# Nanobody variants against a DUF4124 domain-containing protein

The target is a DUF4124 domain-containing protein from Gammaproteobacteria.

Target sequence: MKKQIVLLLSSLTVSSALFTTPLAYSHDRGHSREWSDNNSYDVRYDRENTNRDREDINHERDAAHREFDAMMRDVDEENREIDRWQSSQRYNHQAVAEEANRKRDALNRKRDRINRERDRMNRYYDEQNRALDRRN

Starting nanobody, numbered sequentially along the chain: EVQLVESGGGLVQAGGSLRLSCAASGFIFHLAAMGWYRQAPGKQRVVVASIVFDGETNYPDSVKGRFTISRDNAKNTVYLQMNSLKPEDTAVYYCAKLDSNGKTAEHWGQGTQVTVSS

The predicted pose of the binder on its target:
Amino acid sequence: MKKQIVLLLSSLTVSSALFTTPLAYSHDRGHSREWSDNNSYDVRYDRENTNRDREDINHERDAAHREFDAMMRDVDEENREIDRWQSSQRYNHQAVAEEANRKRDALNRKRDRINRERDRMNRYYDEQNRALDRRN
Amino acid sequence: EVQLVESGGGLVQAGGSLRLSCAASGFIFHLAAMGWYRQAPGKQRVVVASIVFDGETNYPDSVKGRFTISRDNAKNTVYLQMNSLKPEDTAVYYCAKLDSNGKTAEHWGQGTQVTVSS
């Protein structure tokens, strides 16, 4: 097997906070919204920056969705691996069933963590788009 | 664009310790699986540590118990703590961004040399 298969059965809590730093598309133009005779130019410039920021946010959201979909496919494959392992055992059926159940429980907790993080990321992107809407 | 920048390599005596760092940018770091690989002269690049989205780590037997991968999602940085270093650990060490399943390296850093003297 060329694939370096990494066992994903883990109870670790994933910290969520770090993706907000690498993309420096910021809302820092608030100060430039002072009343001025050049308001129409400033508004157009701000609108163009807002559109660019929205495109970047949407590209990032699409990438995050692809990552979550891939993680869930991997979880589904891990579940099938547990089934194959259990089916391959020739004796000690009660001990095998208990171990299989522990593996499935761990995998379900992993699925729940992935879904909670997906929900957090969806709320994050919704808030980013609302913040951009307020700039217009 | 994915950028991975390793640091912390150098010369160290056998039995010593070294910590490598990898600063990452250009992707959603906390969702990414990350790894450390090494390549000795004339050898293939091989994995020595991996860490996935939910923090599970994996190590080959040759380094298990001596090497520890960790990540700081606030700093977009992954680390490799190397203890009890042996001359056979001498290699160029590479940080890698892995695919979403943690199975295949997608991007590599420039590498940092680690030399363990007798």

All structures and binding changes here are computed by a model, not measured.

## CDR1 and CDR2 around target E117

Does the H30R/E56S/K103N mutant bind the target better than the starting nanobody, the initial reference?

Prediction: No, it reduces binding. In the reference, binder H30 in CDR1 hydrogen-bonds to target E117 and rests against F19 and M121, while binder E56 and K103 make no steady contact. The mutant cannot be placed reliably. Arginine could pair with glutamate, but may be too long for this site.

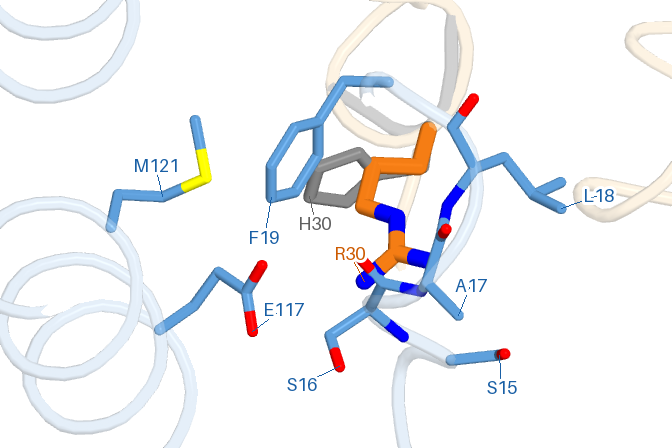
H30R on the reference pose near target F19, E117 and M121, with the old side chain gray, the new one orange and target residues blue. The close-ups each come from a single predicted structure, whose polar contacts are dashed; the text follows the consensus of the predictions, so the two can differ.

How would H30Y, D54Y and K103N change the interaction with the target?

Prediction: They would weaken it. No dependable pose emerges. Binder D54 in CDR2 forms a salt bridge with target R113, which neutral tyrosine cannot keep, although the larger ring at binder position 30 may also contribute.

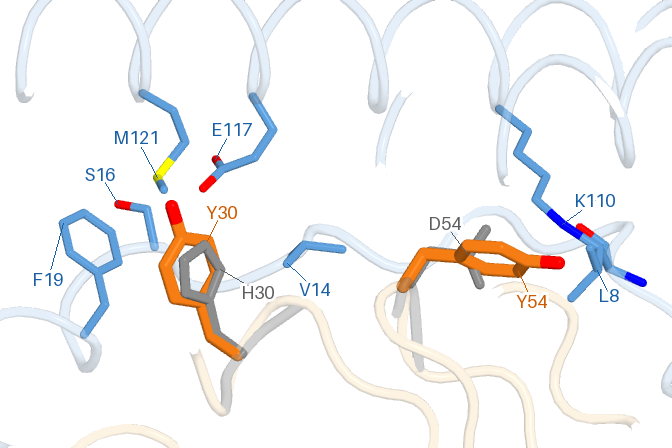
H30Y and D54Y on the reference pose, with target F19, K110, E117 and M121.

Does F53Y weaken or strengthen the binder's grip?

Prediction: It weakens it. Binder F53 lies against target M71, I114 and E117, whereas the mutant's position is uncertain. Only a hydroxyl is added, suggesting that this largely nonpolar patch disfavors a polar tip on the ring.

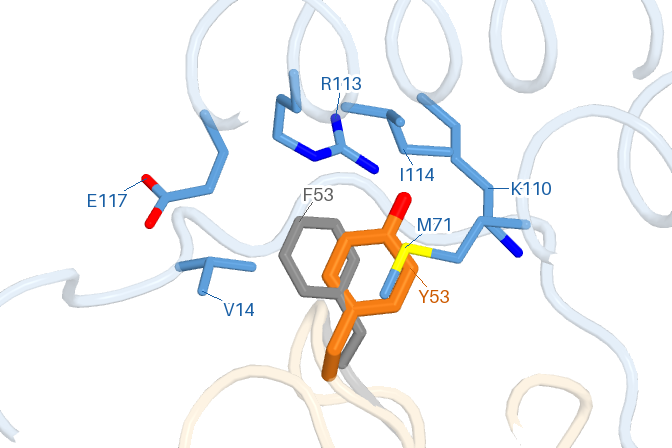
F53Y on the reference pose, with target M71, I114 and E117.

Does the I28G/F53I/S100H mutant enhance binding?

Prediction: No, it reduces binding, and no clear bound arrangement results. Glycine removes the binder I28 side chain that meets target E60 and A64, and isoleucine replaces the aromatic ring of binder F53. Binder S100 only grazes target A70 and M71. Lost packing is plausible, but no single replacement can be blamed.

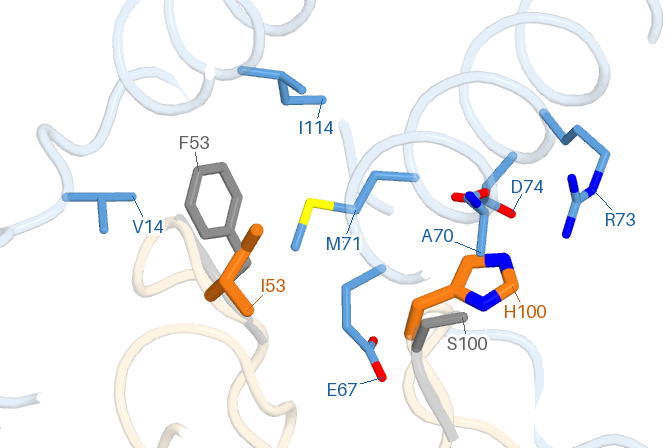
F53I and S100H on the reference pose, with target A70, M71, D74 and I114.

How would H30N, V52G and F53V change the interaction?

Prediction: They would weaken it. The new contacts are unresolved. Smaller side chains at binder positions 30 and 53 probably cover less of target M121, M71 and I114. Binder V52 has no steady contact, though glycine there might loosen CDR2.

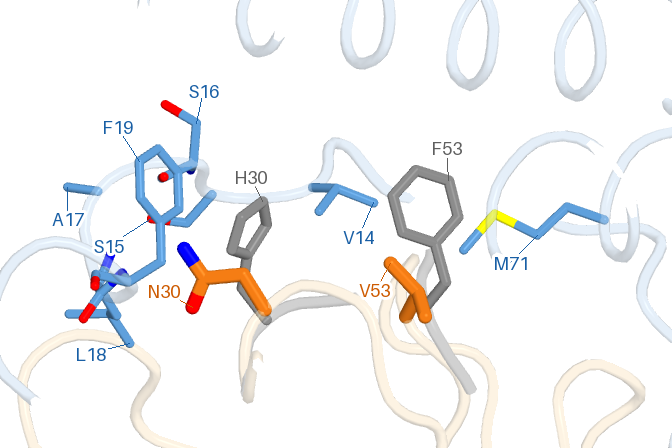
H30N and F53V on the reference pose, with target F19 and M71.

## The loops facing target E117, R113 and D74

Do H30E, N101G and K103G together weaken or strengthen the grip?

Prediction: They weaken it. The model finds no convincing placement. Glutamate at binder position 30 would put a negative charge beside target E117, the histidine's hydrogen-bond partner, so repulsion is plausible. The two glycines in CDR3 cannot be judged separately here.

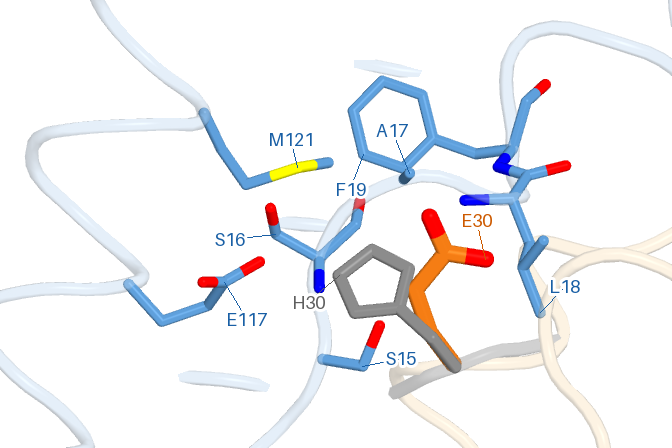
H30E on the reference pose, with target F19, E117 and M121.

Does the D54G/E56Y/K103D mutant enhance binding?

Prediction: No, it reduces binding. Of these binder residues, only D54 steadily contacts the target in the reference. Losing its salt bridge to target R113 is the simplest explanation, though the mutant's pose is too uncertain to confirm it.

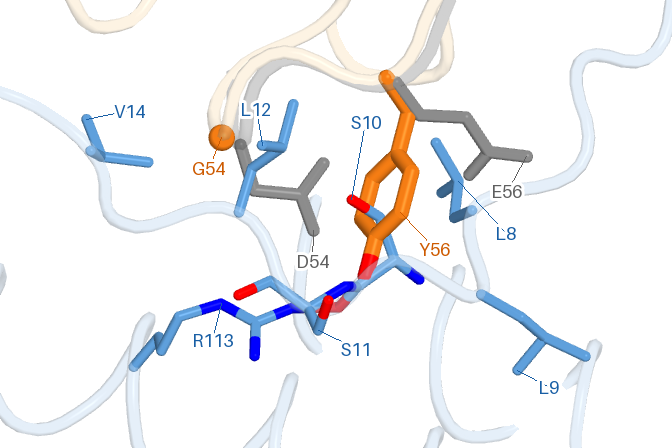
E56Y and D54G on the reference pose, with target L8, L12, V14 and R113.

How would N101G alone change the interaction?

Prediction: It would strengthen it greatly, and this mutant becomes the reference. Binder N101 leans on target D74, whereas G101 hydrogen-bonds to it through the backbone. The pose shifts, and binder S100 settles against target A70. In this loop sequence, glycine's flexibility may help CDR3 approach the helix. The earlier mutant containing N101G therefore probably suffers from its other replacements.

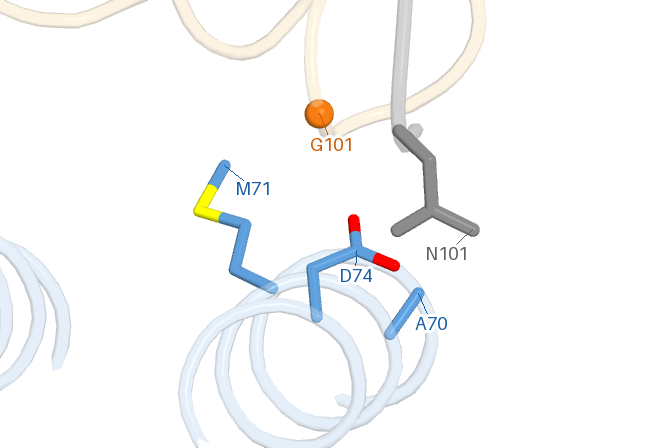
N101G with target A70, M71 and D74.

## The helical face around target M71

Do L31N, S100H and K103R weaken or strengthen the grip?

Prediction: They weaken it sharply, leaving no trustworthy pose. In the reference, binder L31 nestles among target A64, E67, F68, M71 and M121, a mostly hydrophobic patch that likely suits asparagine poorly. Histidine may also disrupt the hydrogen bond from binder S100 to target D74. Binder K103 merely brushes target E81.

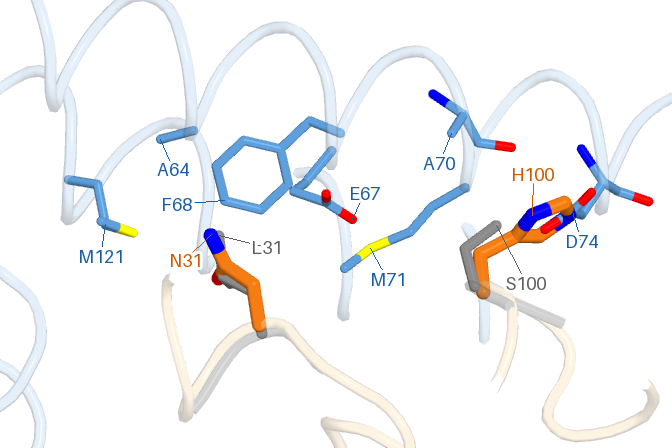
L31N and S100H on the reference pose, with target A64, F68, M71 and D74.

Does the H30R/V52T/L98F mutant enhance binding?

Prediction: No, it greatly reduces binding. The complex is not reliably modelled. Arginine again replaces the binder histidine that engages target E117 and M121. Binder V52 and L98 lack steady target contacts, but their replacements could alter loop shape.

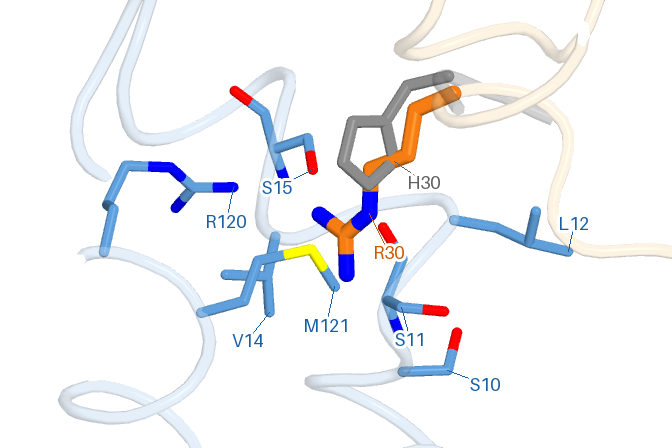
H30R on the reference pose, with target V14, R120 and M121.

How would I28H, F53Q and D54A change the interaction?

Prediction: They would weaken it severely. No credible pose is found, and all three alter contacting residues. Binder I28, against target A63 and A64, and binder F53, against target M71, R113, I114 and E117, both become more polar. Alanine also removes the charge that pairs with target R113. These losses may add up.

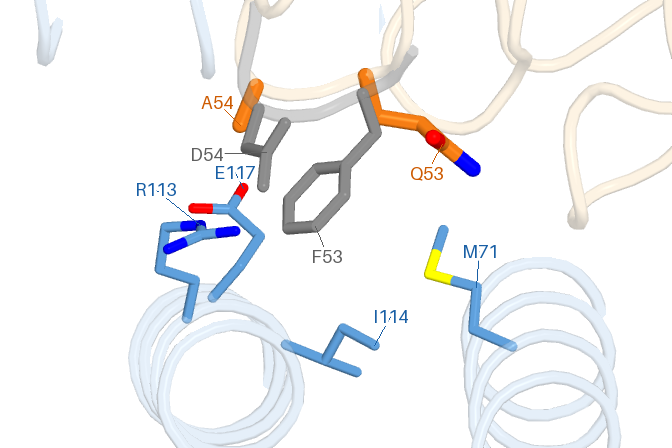
F53Q and D54A on the reference pose, with target M71, R113, I114 and E117.

Do F29Y, F53L and G101D weaken or strengthen the grip?

Prediction: They weaken it greatly, and the binder's placement becomes unclear. Leucine keeps binder position 53 hydrophobic but lacks a broad, flat ring. Aspartate at binder position 101 may repel target D74. Binder F29 has no steady contact to lose.

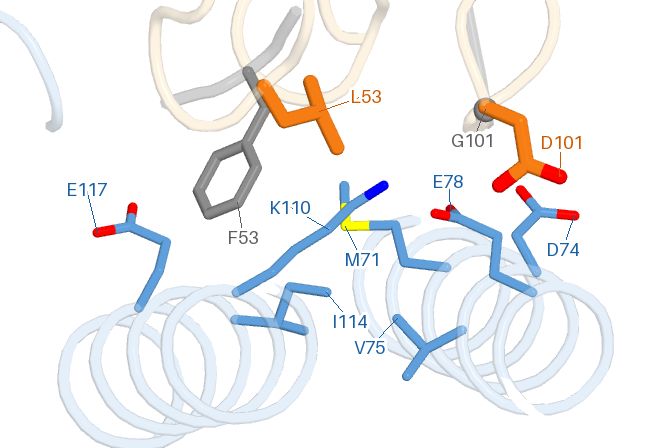
F53L and G101D on the reference pose, with target M71, D74, I114 and E117.

Does the H30T/D54E/S100R mutant enhance binding?

Prediction: No, it reduces binding drastically. Without a reliable pose, several causes remain possible. Threonine may fall short of target E117, and glutamate keeps the charge facing target R113 but changes its reach. Arginine may crowd the spot where binder S100 meets target A70, M71 and D74.

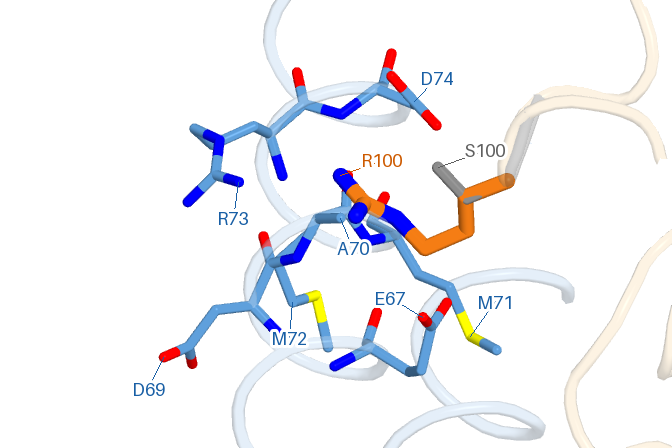
S100R on the reference pose, with target E67, A70, M71 and D74.

## The edge of CDR1

How would F27Y change the interaction?

Prediction: It likely wouldn't change it, and the reference stays. The pose shifts, but neither ring at binder position 27 makes a lasting target contact. That may be why a hydroxyl is tolerated here and not at binder position 53.

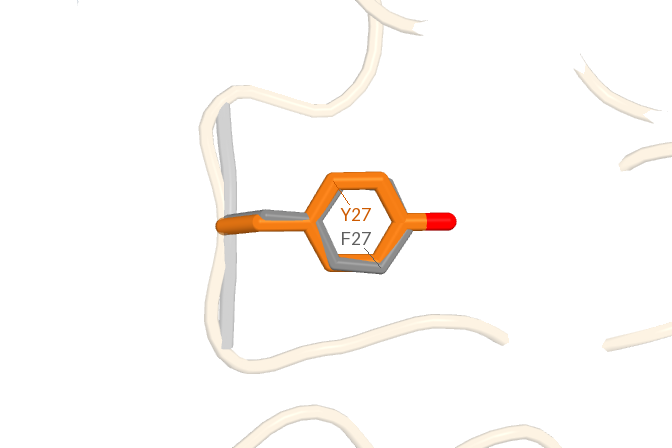
F27Y with the old binder laid onto the new pose and no target residue close enough to draw.

## The three loops across the target helices

Do I28L, F53W and S100T weaken or strengthen the grip?

Prediction: They strengthen it, and all three pass into the new reference. In a shifted pose, binder L28 keeps target A63 and A64 and also reaches E60. Binder W53 meets the same target residues as phenylalanine, perhaps covering them more fully with its larger ring. Binder T100 hydrogen-bonds to target E67 instead of D74, while binder D54 loses its packing against target R113 but keeps the salt bridge. The gain belongs to the combination.

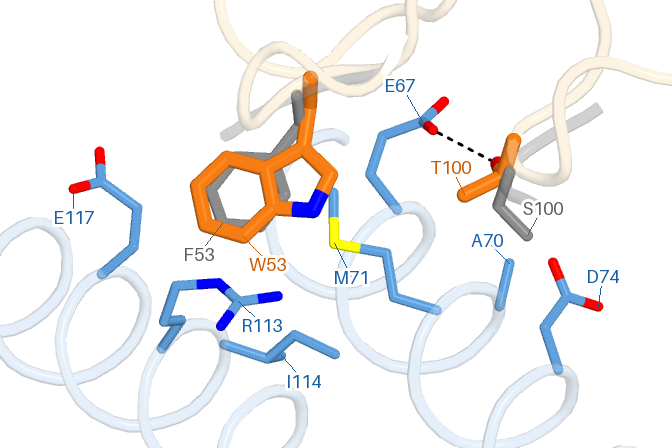
F53W and S100T with target E67, M71, D74, R113, I114 and E117.

Does the D99T/T100S/G101N mutant enhance binding?

Prediction: Yes, it enhances binding and becomes the reference. The pose moves again. Binder S100 hydrogen-bonds to target D74, giving up threonine's contacts with target E67, A70 and M71. Binder N101 keeps the backbone hydrogen bond to target D74 and also presses against it, so that bond does not require glycine. Binder position 99 makes no steady contact before or after. Removing its negative charge near an acidic helix might help, but that effect is not isolated.

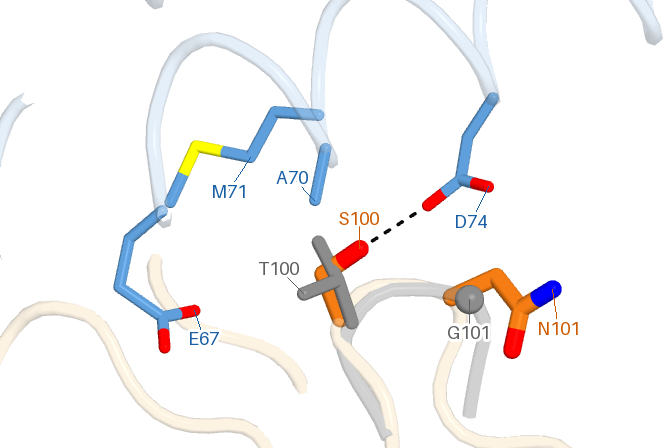
T100S and G101N with target E67, A70, M71 and D74.

How would L31F, D54L and N101D change the interaction?

Prediction: They would weaken it greatly. The mutant has no well-defined pose. Phenylalanine may overfill the space binder L31 occupies beside target F68, leucine cannot form a salt bridge with target R113, and aspartate brings a like charge toward target D74.

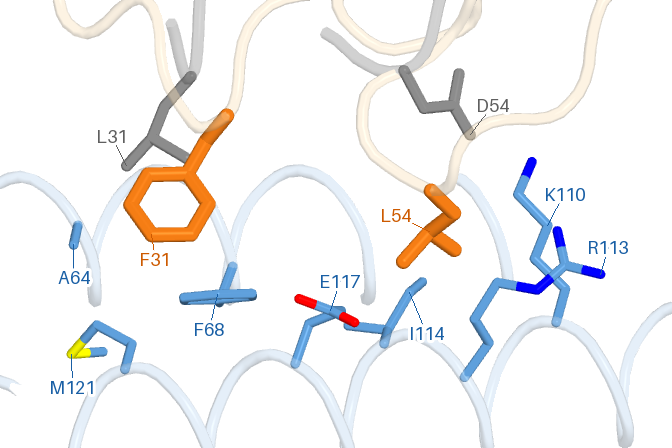
L31F and D54L with target A64, F68, R113 and M121.

Does L31I weaken or strengthen the grip?

Prediction: It weakens it. As the pose shifts, binder I31 retains target A64, E67 and F68 but loses M71 and M121. Isoleucine branches closer to the backbone than leucine, which suggests that reaching both methionines depends on shape as well as hydrophobicity.

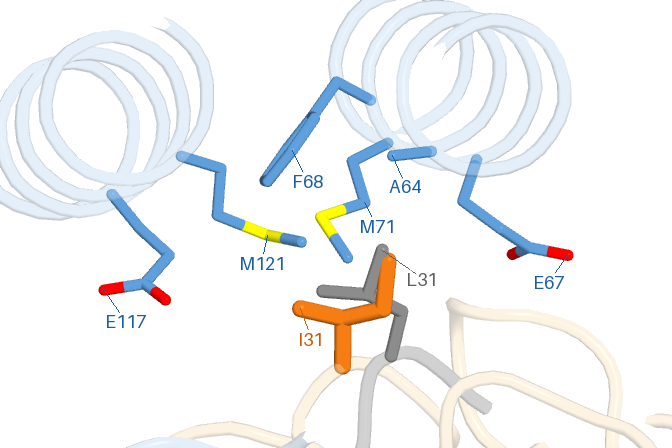
L31I with target A64, E67, F68, M71 and M121.

## The whole interface

The best design is the reference produced by D99T/T100S/G101N. It differs from the start by I28L, F53W and D99T, since binder positions 100 and 101 return to their starting residues. It is predicted to bind far better than the start, with moderate confidence in the modelled interface.

Best sequence: EVQLVESGGGLVQAGGSLRLSCAASGFLFHLAAMGWYRQAPGKQRVVVASIVWDGETNYPDSVKGRFTISRDNAKNTVYLQMNSLKPEDTAVYYCAKLTSNGKTAEHWGQGTQVTVSS

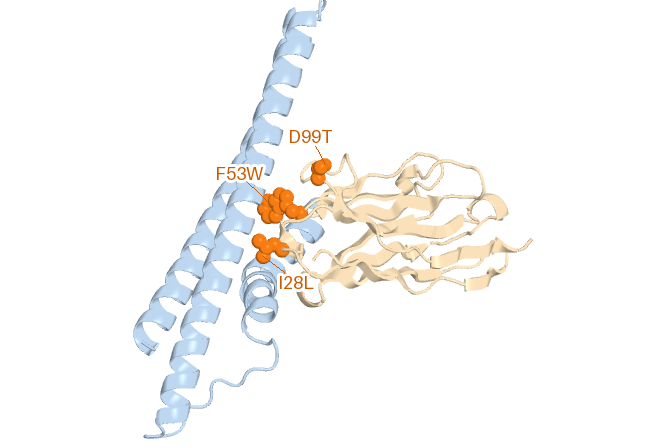
The whole final complex, with the target pale blue, the binder pale orange and the I28L, F53W and D99T side chains as orange spheres.

The predictions favor well-fitted hydrophobic side chains against the target helices. Binder L31 spans target A64, E67, F68, M71 and M121, and binder L28 extends the contact to target E60 and A63. Binder position 53 suits phenylalanine or, in the best combination, tryptophan against target M71, R113, I114 and E117.

Around this core, they favor specific polar partners: binder H30 for target E117, binder D54 for target R113, and binder S100 with the backbone of position 101 for target D74. Glycine or asparagine can serve at 101 depending on the surrounding sequence, and the best design pairs asparagine with neutral T99.

The clearest binder replacements to avoid are F53Y and L31I, each predicted to weaken binding alone. Less directly, the combined mutants argue against replacing H30 or D54, glycine or histidine at 28, asparagine or phenylalanine at 31, nonaromatic residues at 53, bulky side chains at 100, and a negative charge at 101.